Q: The target is protease synthase and sporulation negative regulatory protein PAI 1, from Eubacteriales, and the design is a 79-residue minibinder.

Target sequence: MIRLLQEEDIEIVCKIVNDNWRSVYDGYVNEQLLNDNGCFDRKKRLKVDFLSGRLSNYVYECNGHIVALLSIGDTVDNDKIGAFEVWRIYISQAYQNRGIGSQLLNFAEQQAFKYGYKEIVIWAFKGNSRAILFYKKHGYIKDKEEYFGEPYLTYAVRFNKKLNK

Starting binder: GGMERIDELLAELRKLVARIKALKKSGRSGKANRIDLDEILDEAADKMIEIQAILRDMEDEGDRKEMEEKFQVVLEMLQ

A model of the two together, with the target as the first chain:
């Protein structure tokens, strides 16, 4: 079940996000982002995104357990003015490969369509081959690649998808 | 007291909102905007967390509601 994130969910969701960062980004994203300070900074960021309403944050619940985070909203990319963006999609490792990612991405596209958006963008770090294949499978097309300097110190790629309905 | 501290934090948050709006006008690529946005949102997070803590500890319901409304106005500027 997909529902809005609530404040009491933040600790569990932060663990999911940080576990994904440490397991998926190790070896190609700046390792300073994977230490305890990096993990603390990501928790602070999630909290501001929640409190401000800058993003719409959703959790996926399975049998009373929170197993995934989806964060969606406007992009800040100046060459994609008015586009929607998937800012976060993270799934607990024990719950991966069960179609949850596809359900969350479809939900994001439905929300974008509902609110009148014509395009969705998604960034992924270039080393994240699994995410890149996942977005391509769902009809996203790479349109940009950039080196992200401090604090990331890695290349990232942007995908987009036009919404026709 | 608490109300004065919240007013100070809200003034600082309005400055951070202005910086975010300036980023959107810069014409810079996604890399530059995201890094600068990260820095601004980290500062904003600290201030928002402090505001919430003060609000949670306020005993006067009228004062708390007044400050919650002021906080909400600034939060909507980030949307």
């Amino acid at each position: 079940m997909i529902r809005l994130l609530q404040e009491e969910d933040i600790e569990i969701v932060c663990k999911i996000v940080n576990d994904n960062w440490r397991s998926v980004y190790d070896g190609y994203v700046n390792e300073q982002l994977l230490n305890d300070n990096g993990c603390f900074d990501r928790k602070k960021r999630l909290k501001v995104d929640f409190l401000s309403g800058r993003l719409s944050n959703y959790v996926y619940e399975c049998n009373g357990h929170i197993v995934a985070l989806l964060s969606i909203g406007d992009t800040v990319d100046n060459d994609k003015i008015g586009a929607f963006e998937v800012w976060r999609i993270y799934i607990s490792q024990a719950y991966q490969n069960r179609g949850i990612g596809s359900q969350l991405l479809n939900f994001a596209e439905q929300q974008a369509f509902k609110y009148g958006y014509k395009e969705i963008v998604i960034w992924a770090f270039k080393g994240n081959s699994r995410a890149i294949l996942f977005y391509k499978k769902h009809g996203y097309i790479k349109d940009k690649e950039e080196y992200f300097g401090e604090p990331y110190l890695t290349y990232a790629v942007r995908f987009n998808k036009k919404l026709n309905k | 007291g608490g109300m004065e501290r919240i007013d100070e934090l809200l003034a600082e948050l309005r400055k951070l909102v202005a910086r975010i709006k300036a980023l959107k006008k810069s014409g810079r690529s996604g890399k530059a905007n995201r890094i600068d946005l990260d820095e601004i949102l980290d500062e904003a997070a600290d201030k928002m967390i402090e505001i919430q803590a003060i609000l949670r500890d306020m005993e006067d319901e009228g004062d708390r509601k007044e400050m919650e409304e002021k906080f909400q106005v600034v939060l909507e500027m980030l949307q």

Where do they meet?

A: The binder lays its second helix across a target helix carrying Lys44, Arg45, Val48 and Leu51, and reaches strands and loops around Val76, Glu85 and Phe148. Its third helix meets the target near Ser52. All structures and binding effects here are computed rather than measured.

Q: In the first round, how does binding shift, if at all, with K31A?

A: Predicted binding shifts sharply upward. Binder Lys31, early in the second helix, lies against target Glu146, Tyr147 and Phe148. Alanine gives up Tyr147 but keeps the others, including a backbone hydrogen bond to Glu146. Binder Gly30 now also bonds to Glu146, and binder Ile35 and Lys24 reach target Gly149 and Val76, although contacts slip farther along the helix. A small side chain probably lets this end settle closer. K31A enters the working design.

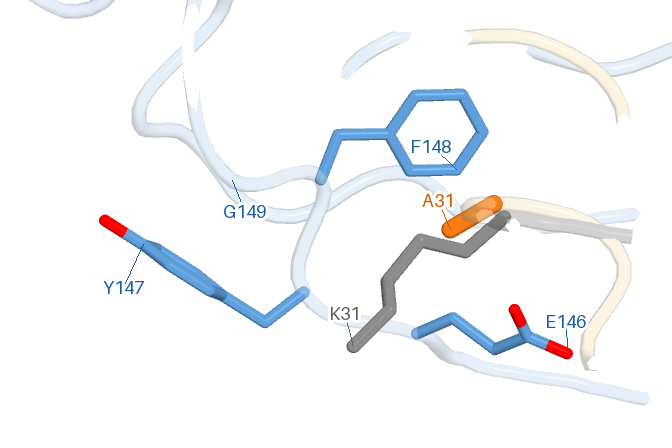
K31A beside target Glu146, Tyr147 and Phe148, with the old side chain gray, the new one orange and target residues blue. The close-ups each come from a single predicted structure, whose polar contacts are dashed; the text goes by what most predictions agree on, which may be fewer bonds.

Q: Is D42V worth synthesizing for tighter binding?

A: Likely so, as predicted binding improves. Binder Asp42, midway along the second helix, forms a salt bridge with target Arg45 but sits near the negative Asp41. Valine rests against both, and binder Met48 and Gln52 pick up target Leu51. Relief from repulsion seems to outweigh the lost bridge. D42V is carried forward too.

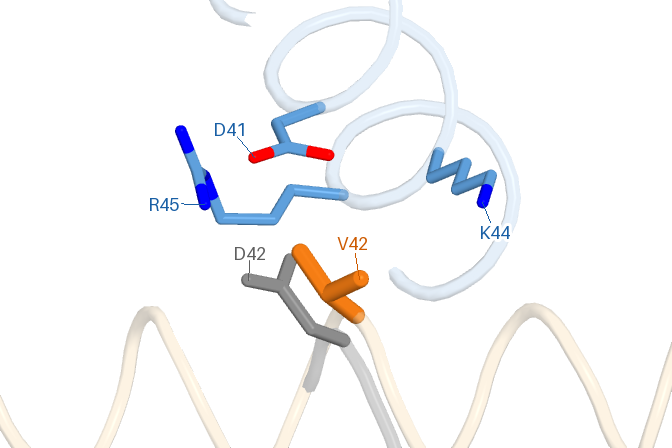
D42V with target Asp41, Lys44 and Arg45.

Q: Does S29H retain, exceed or fall short of the working design's binding?

A: It is predicted to retain it. Binder Ser29, in a loop, only grazes target Glu146. Histidine makes fuller contact to no evident benefit, so serine stays.

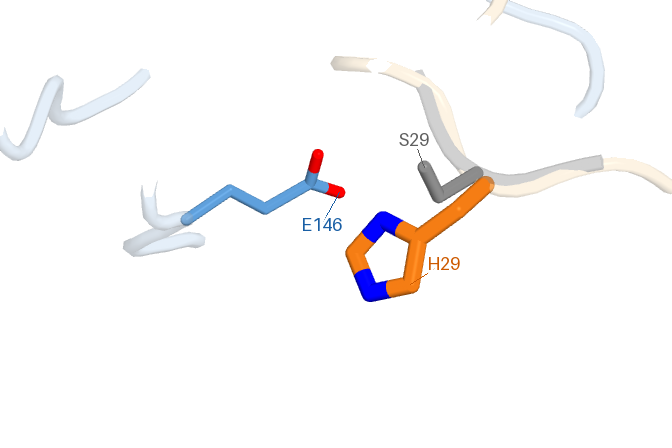
S29H near target Glu146.

Q: If we introduce R34T, should the binder improve?

A: No, expect a steep decline. From the second helix, binder Arg34 forms salt bridges with target Asp77 and Glu85, hydrogen-bonds to Thr75, and lies against Val76, Trp123 and Phe148. The variant cannot be placed reliably, so its contacts are unknown, but threonine presumably lacks the reach and charge this pocket needs.

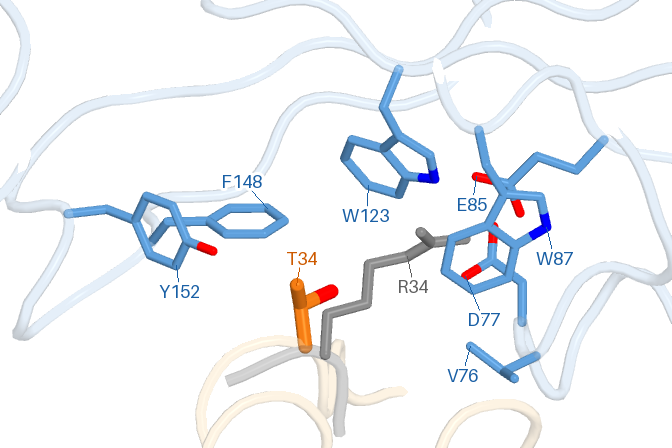
R34T, laid onto the earlier design's pose, among target Asp77, Glu85, Trp123 and Phe148.

Q: How does binding shift with R34K?

A: It doesn't shift appreciably in the prediction. Lysine keeps both salt bridges and the contacts with target Val76 and Phe148, losing Thr75 and trading Trp123 for Trp87. Taken with the threonine result, this suggests that a long, positive side chain matters more than arginine's particular shape. The working design keeps Arg34.

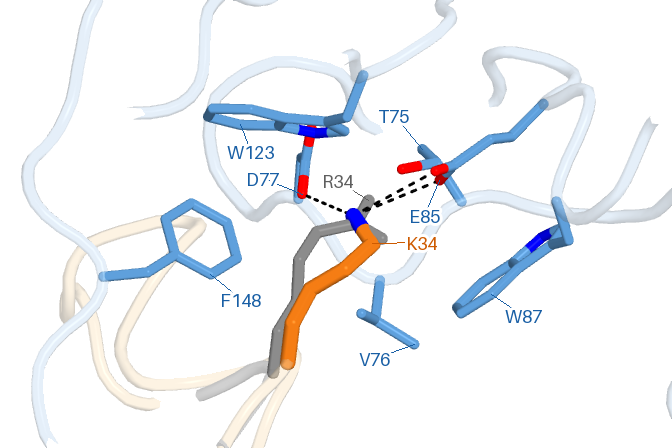
R34K among target Asp77, Glu85, Trp87 and Trp123.

Q: Would D46E be worth making?

A: Probably not; predicted binding looks unchanged. Binder Asp46, on the second helix, already pairs with target Lys44. The longer glutamate preserves that salt bridge and leans on the lysine too, which apparently adds little.

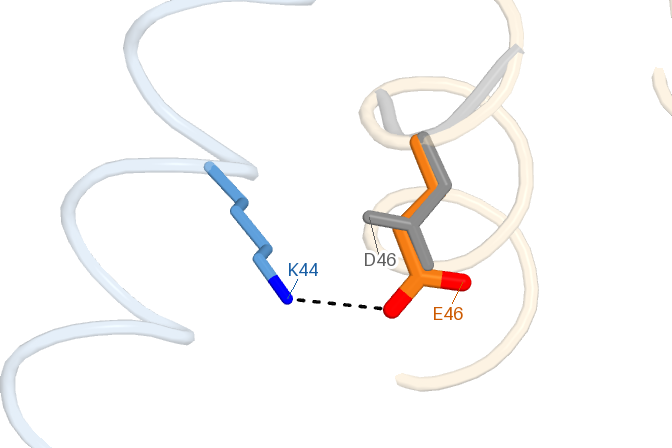
D46E beside target Lys44.

Q: How does A31R compare with the working design?

A: Its predicted binding falls short. Arginine keeps the backbone bond to target Glu146 and the contact with Phe148, and adds a hydrogen bond to Tyr147's backbone. However, binder Gly30 loses its bond to Glu146, and binder Ile35 leaves Gly149. Both contacts arrive with alanine, so lysine and arginine alike may hold this end of the helix away. Ala31 stays.

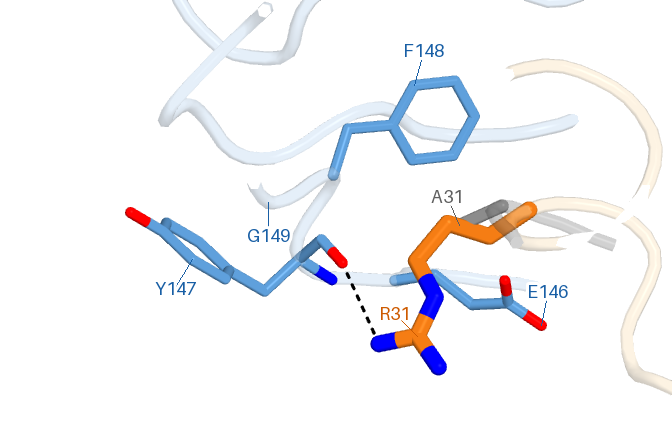
A31R with target Glu146, Tyr147, Phe148 and Gly149.

Q: Should we expect an improvement from G27R?

A: No, expect no meaningful change. Binder Gly27 sits in a loop and just brushes target Asn78. Arginine, for all its length, does no more.

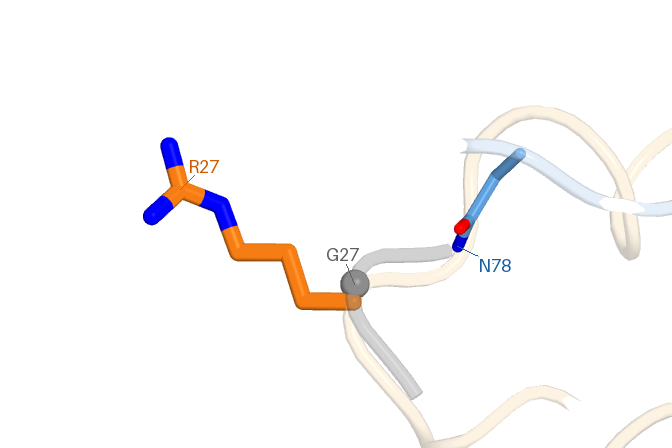
G27R near target Asn78.

Q: Does Q52L move binding either way?

A: Computed binding stays level. Binder Gln52, late in the second helix, rests on target Leu51, as does leucine, while binder Ser26 loses a backbone bond to target Asn78. A more hydrophobic side chain brings no net gain here, and glutamine remains.

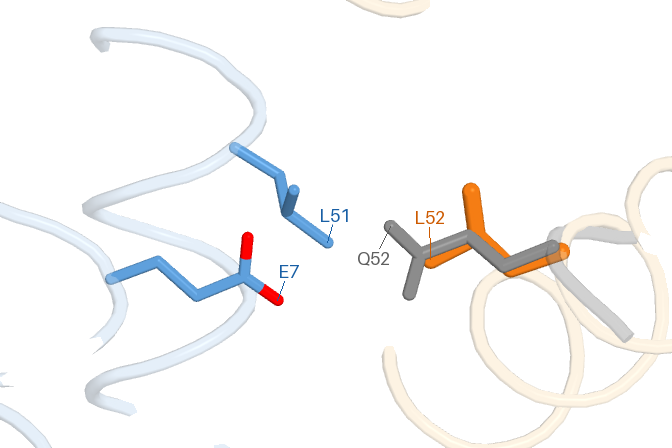
Q52L with target Glu7 and Leu51.

Q: If I want tighter binding, is V42F worth synthesizing?

A: No, it is predicted to bind far worse. Binder Val42 fits against target Asp41 and Arg45, whereas phenylalanine touches Asp41 and Lys44. Target Val48 also loses binder Leu41 and meets Ala45 instead. The ring may be bulky enough to displace the helix, so this position seems to suit something both uncharged and compact.

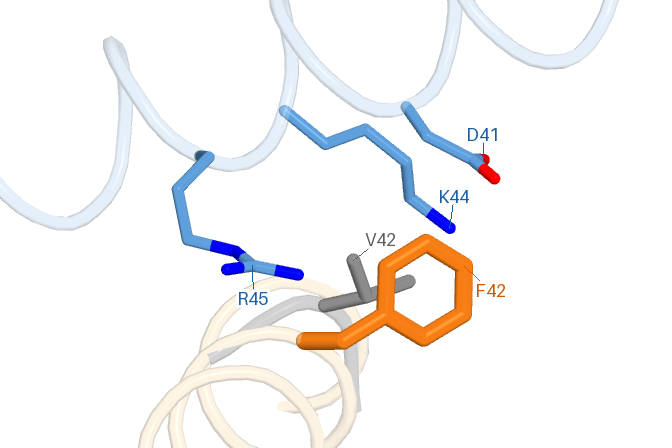
V42F beside target Asp41, Lys44 and Arg45.

Q: Does A44Y exceed, match or trail the working design?

A: It matches it in the prediction. Binder Ala44, on the second helix, scarcely reaches target Val48. Tyrosine does reach it, and binder Met48 and Leu78 gain target Lys47 and Arg54. But binder Leu41 and Gln52 lose Val48 and Leu51, so the changes may cancel. Alanine is kept.

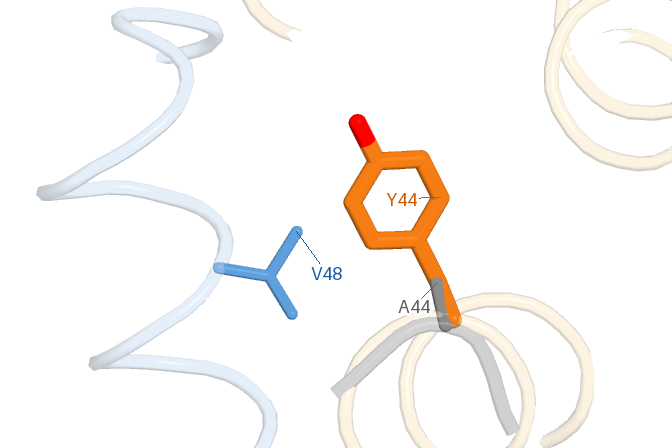
A44Y next to target Val48.

Q: Would introducing M48R improve the binder?

A: No, expect a large decline. Binder Met48, on the second helix, covers target Val48 and Leu51. No dependable arrangement emerges for the arginine variant, so the reason is uncertain, but burying a charge against that hydrophobic patch is likely to be costly.

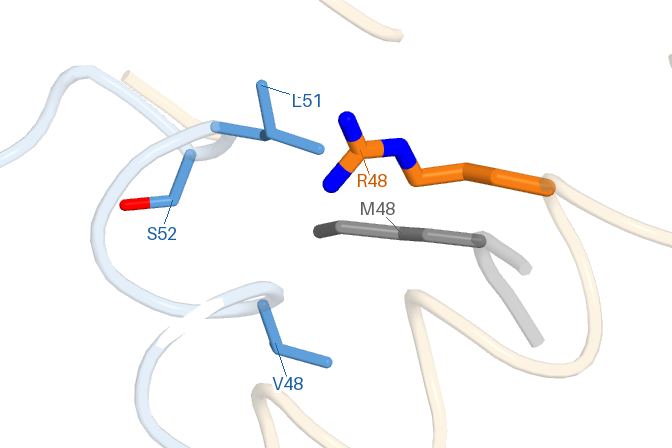
M48R with target Val48, Leu51 and Ser52.

Q: What shift, if any, comes with G27K?

A: Essentially none is predicted. Glycine's faint touch on target Asn78 gives way to a lysine with no lasting partner, and binder Gln52 slips off target Leu51. As with arginine, a positive charge in this loop position seems to find nothing useful.

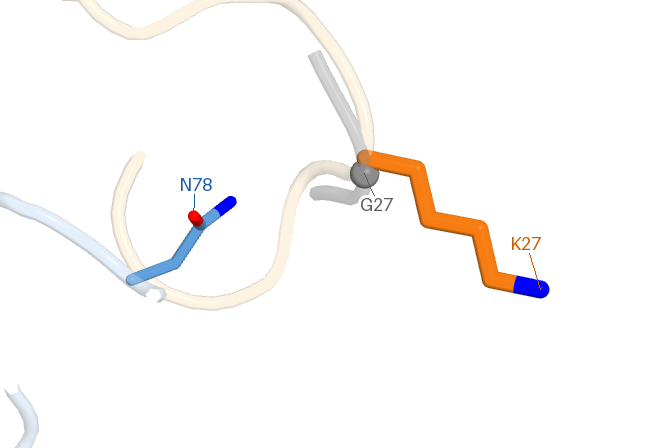
G27K near target Asn78.

Q: Is there a case for synthesizing D38G?

A: Probably not; modelled binding looks unchanged. Binder Asp38, on the second helix, lies against target Arg45, forms a salt bridge with it and hydrogen-bonds to Tyr152. Glycine keeps only the backbone bond to Arg45. The contacts don't explain why losing so much costs so little. Asp38 stays.

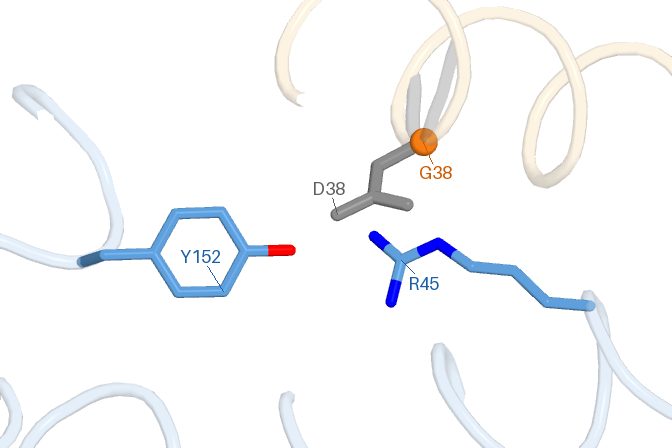
D38G with target Arg45 and Tyr152.

Q: Where does L41K stand against the working design?

A: It falls far short in predicted binding. Binder Leu41, in the middle of the second helix, nestles among target Arg45, Val48 and Arg54. Lysine gains a salt bridge to target Asp49, but brings its charge close to Arg54 and Arg88. Binder Leu37 also loses target Val76, and binder Ser26 and Asp38 lose backbone bonds, though Asn33 gains a hydrogen bond. Repulsion plausibly outweighs the new pairing.

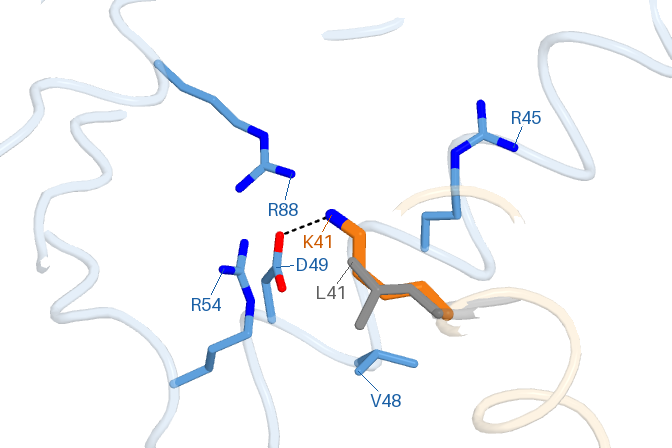
L41K among target Arg45, Val48, Asp49, Arg54 and Arg88.

Q: With K24T, should we expect better binding?

A: No, expect much the same. Binder Lys24, on the first helix, touches target Val76, and so does threonine. A new hydrogen bond from binder Ser29 to target Glu146 makes no clear difference, and the mutation is set aside.

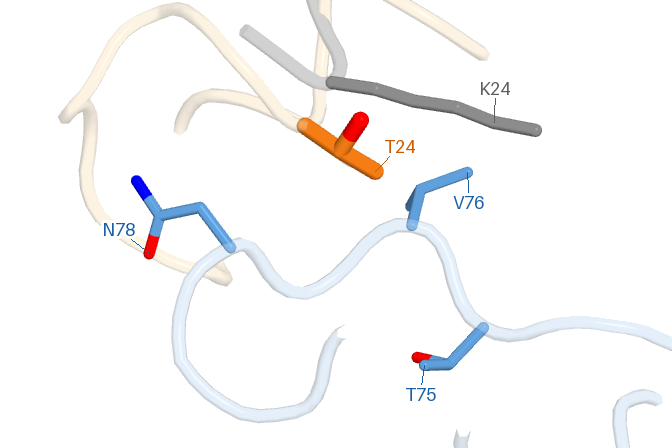
K24T near target Thr75, Val76 and Asn78.

Q: How does binding respond to L41Y?

A: It shifts downward in the prediction, though less than with lysine. Tyrosine meets the same target residues as leucine: Arg45, Val48 and Arg54. Yet binder Leu37 loses target Trp87, and binder Asp38 loses its backbone bond to Arg45. The larger ring may lift its neighbors away, so Leu41 remains.

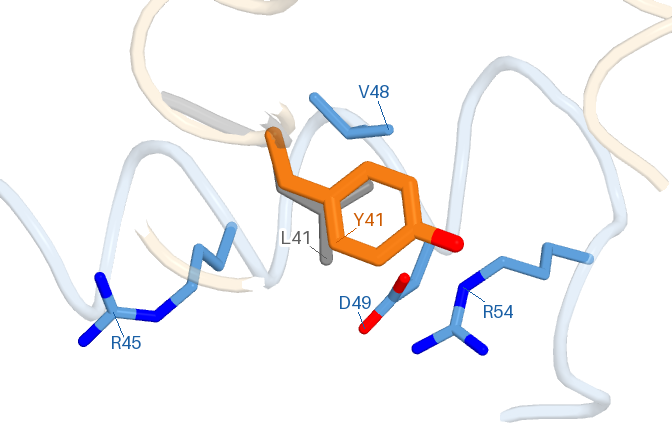
L41Y among target Arg45, Val48, Asp49 and Arg54.

Q: Is L78F worth making for tighter binding?

A: Probably not; computed binding is about the same. Binder Leu78, on the third helix, sits against target Ser52. Phenylalanine finds no additional partner, and binder Leu41 loses touch with target Val48.

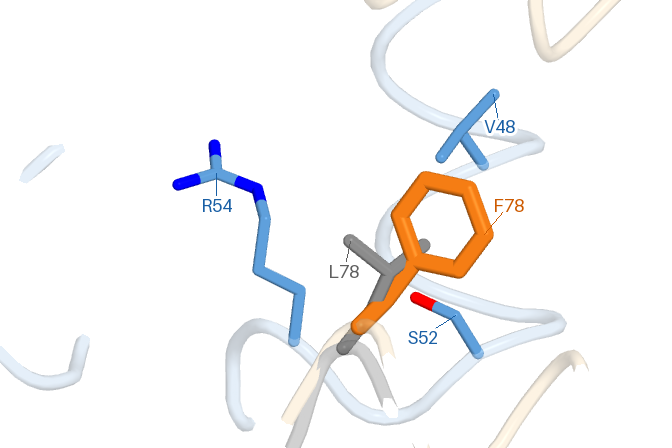
L78F with target Val48, Ser52 and Arg54.

Q: Which design comes out best overall?

A: The one carrying K31A+D42V, which is predicted to bind far better than the start and has a confidently modelled interface.

Its sequence: GGMERIDELLAELRKLVARIKALKKSGRSGAANRIDLDEILVEAADKMIEIQAILRDMEDEGDRKEMEEKFQVVLEMLQ

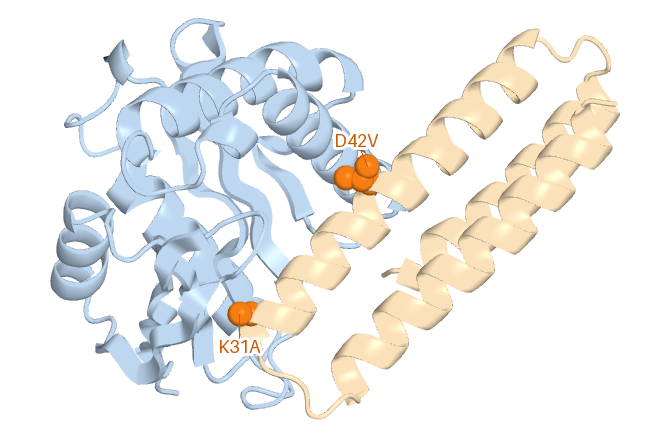
The whole final complex, with the target pale blue, the binder pale orange and the side chains changed by K31A+D42V as orange spheres.

Q: What does this target want from a binder?

A: The predictions favor an interface carried by the binder's second helix. Position 34 needs a long, positive side chain, arginine or lysine, to reach target Asp77 and Glu85. Binder Leu41 and Met48 supply nonpolar surface around target Val48 and Leu51. Small alanine suits binder position 31, where the backbone meets target Glu146, and compact, neutral valine suits position 42, beside target Asp41.

They disfavor long, positive side chains at binder position 31, a short neutral one at 34, aromatic rings at 41 or 42, negative charge at 42, and positive charge at 41 or 48. A salt bridge appears to be a poor bargain when a like charge sits next to it. Binder positions 24, 27, 29, 38, 44, 46, 52 and 78 tolerate the mutations tried, with no predicted gain.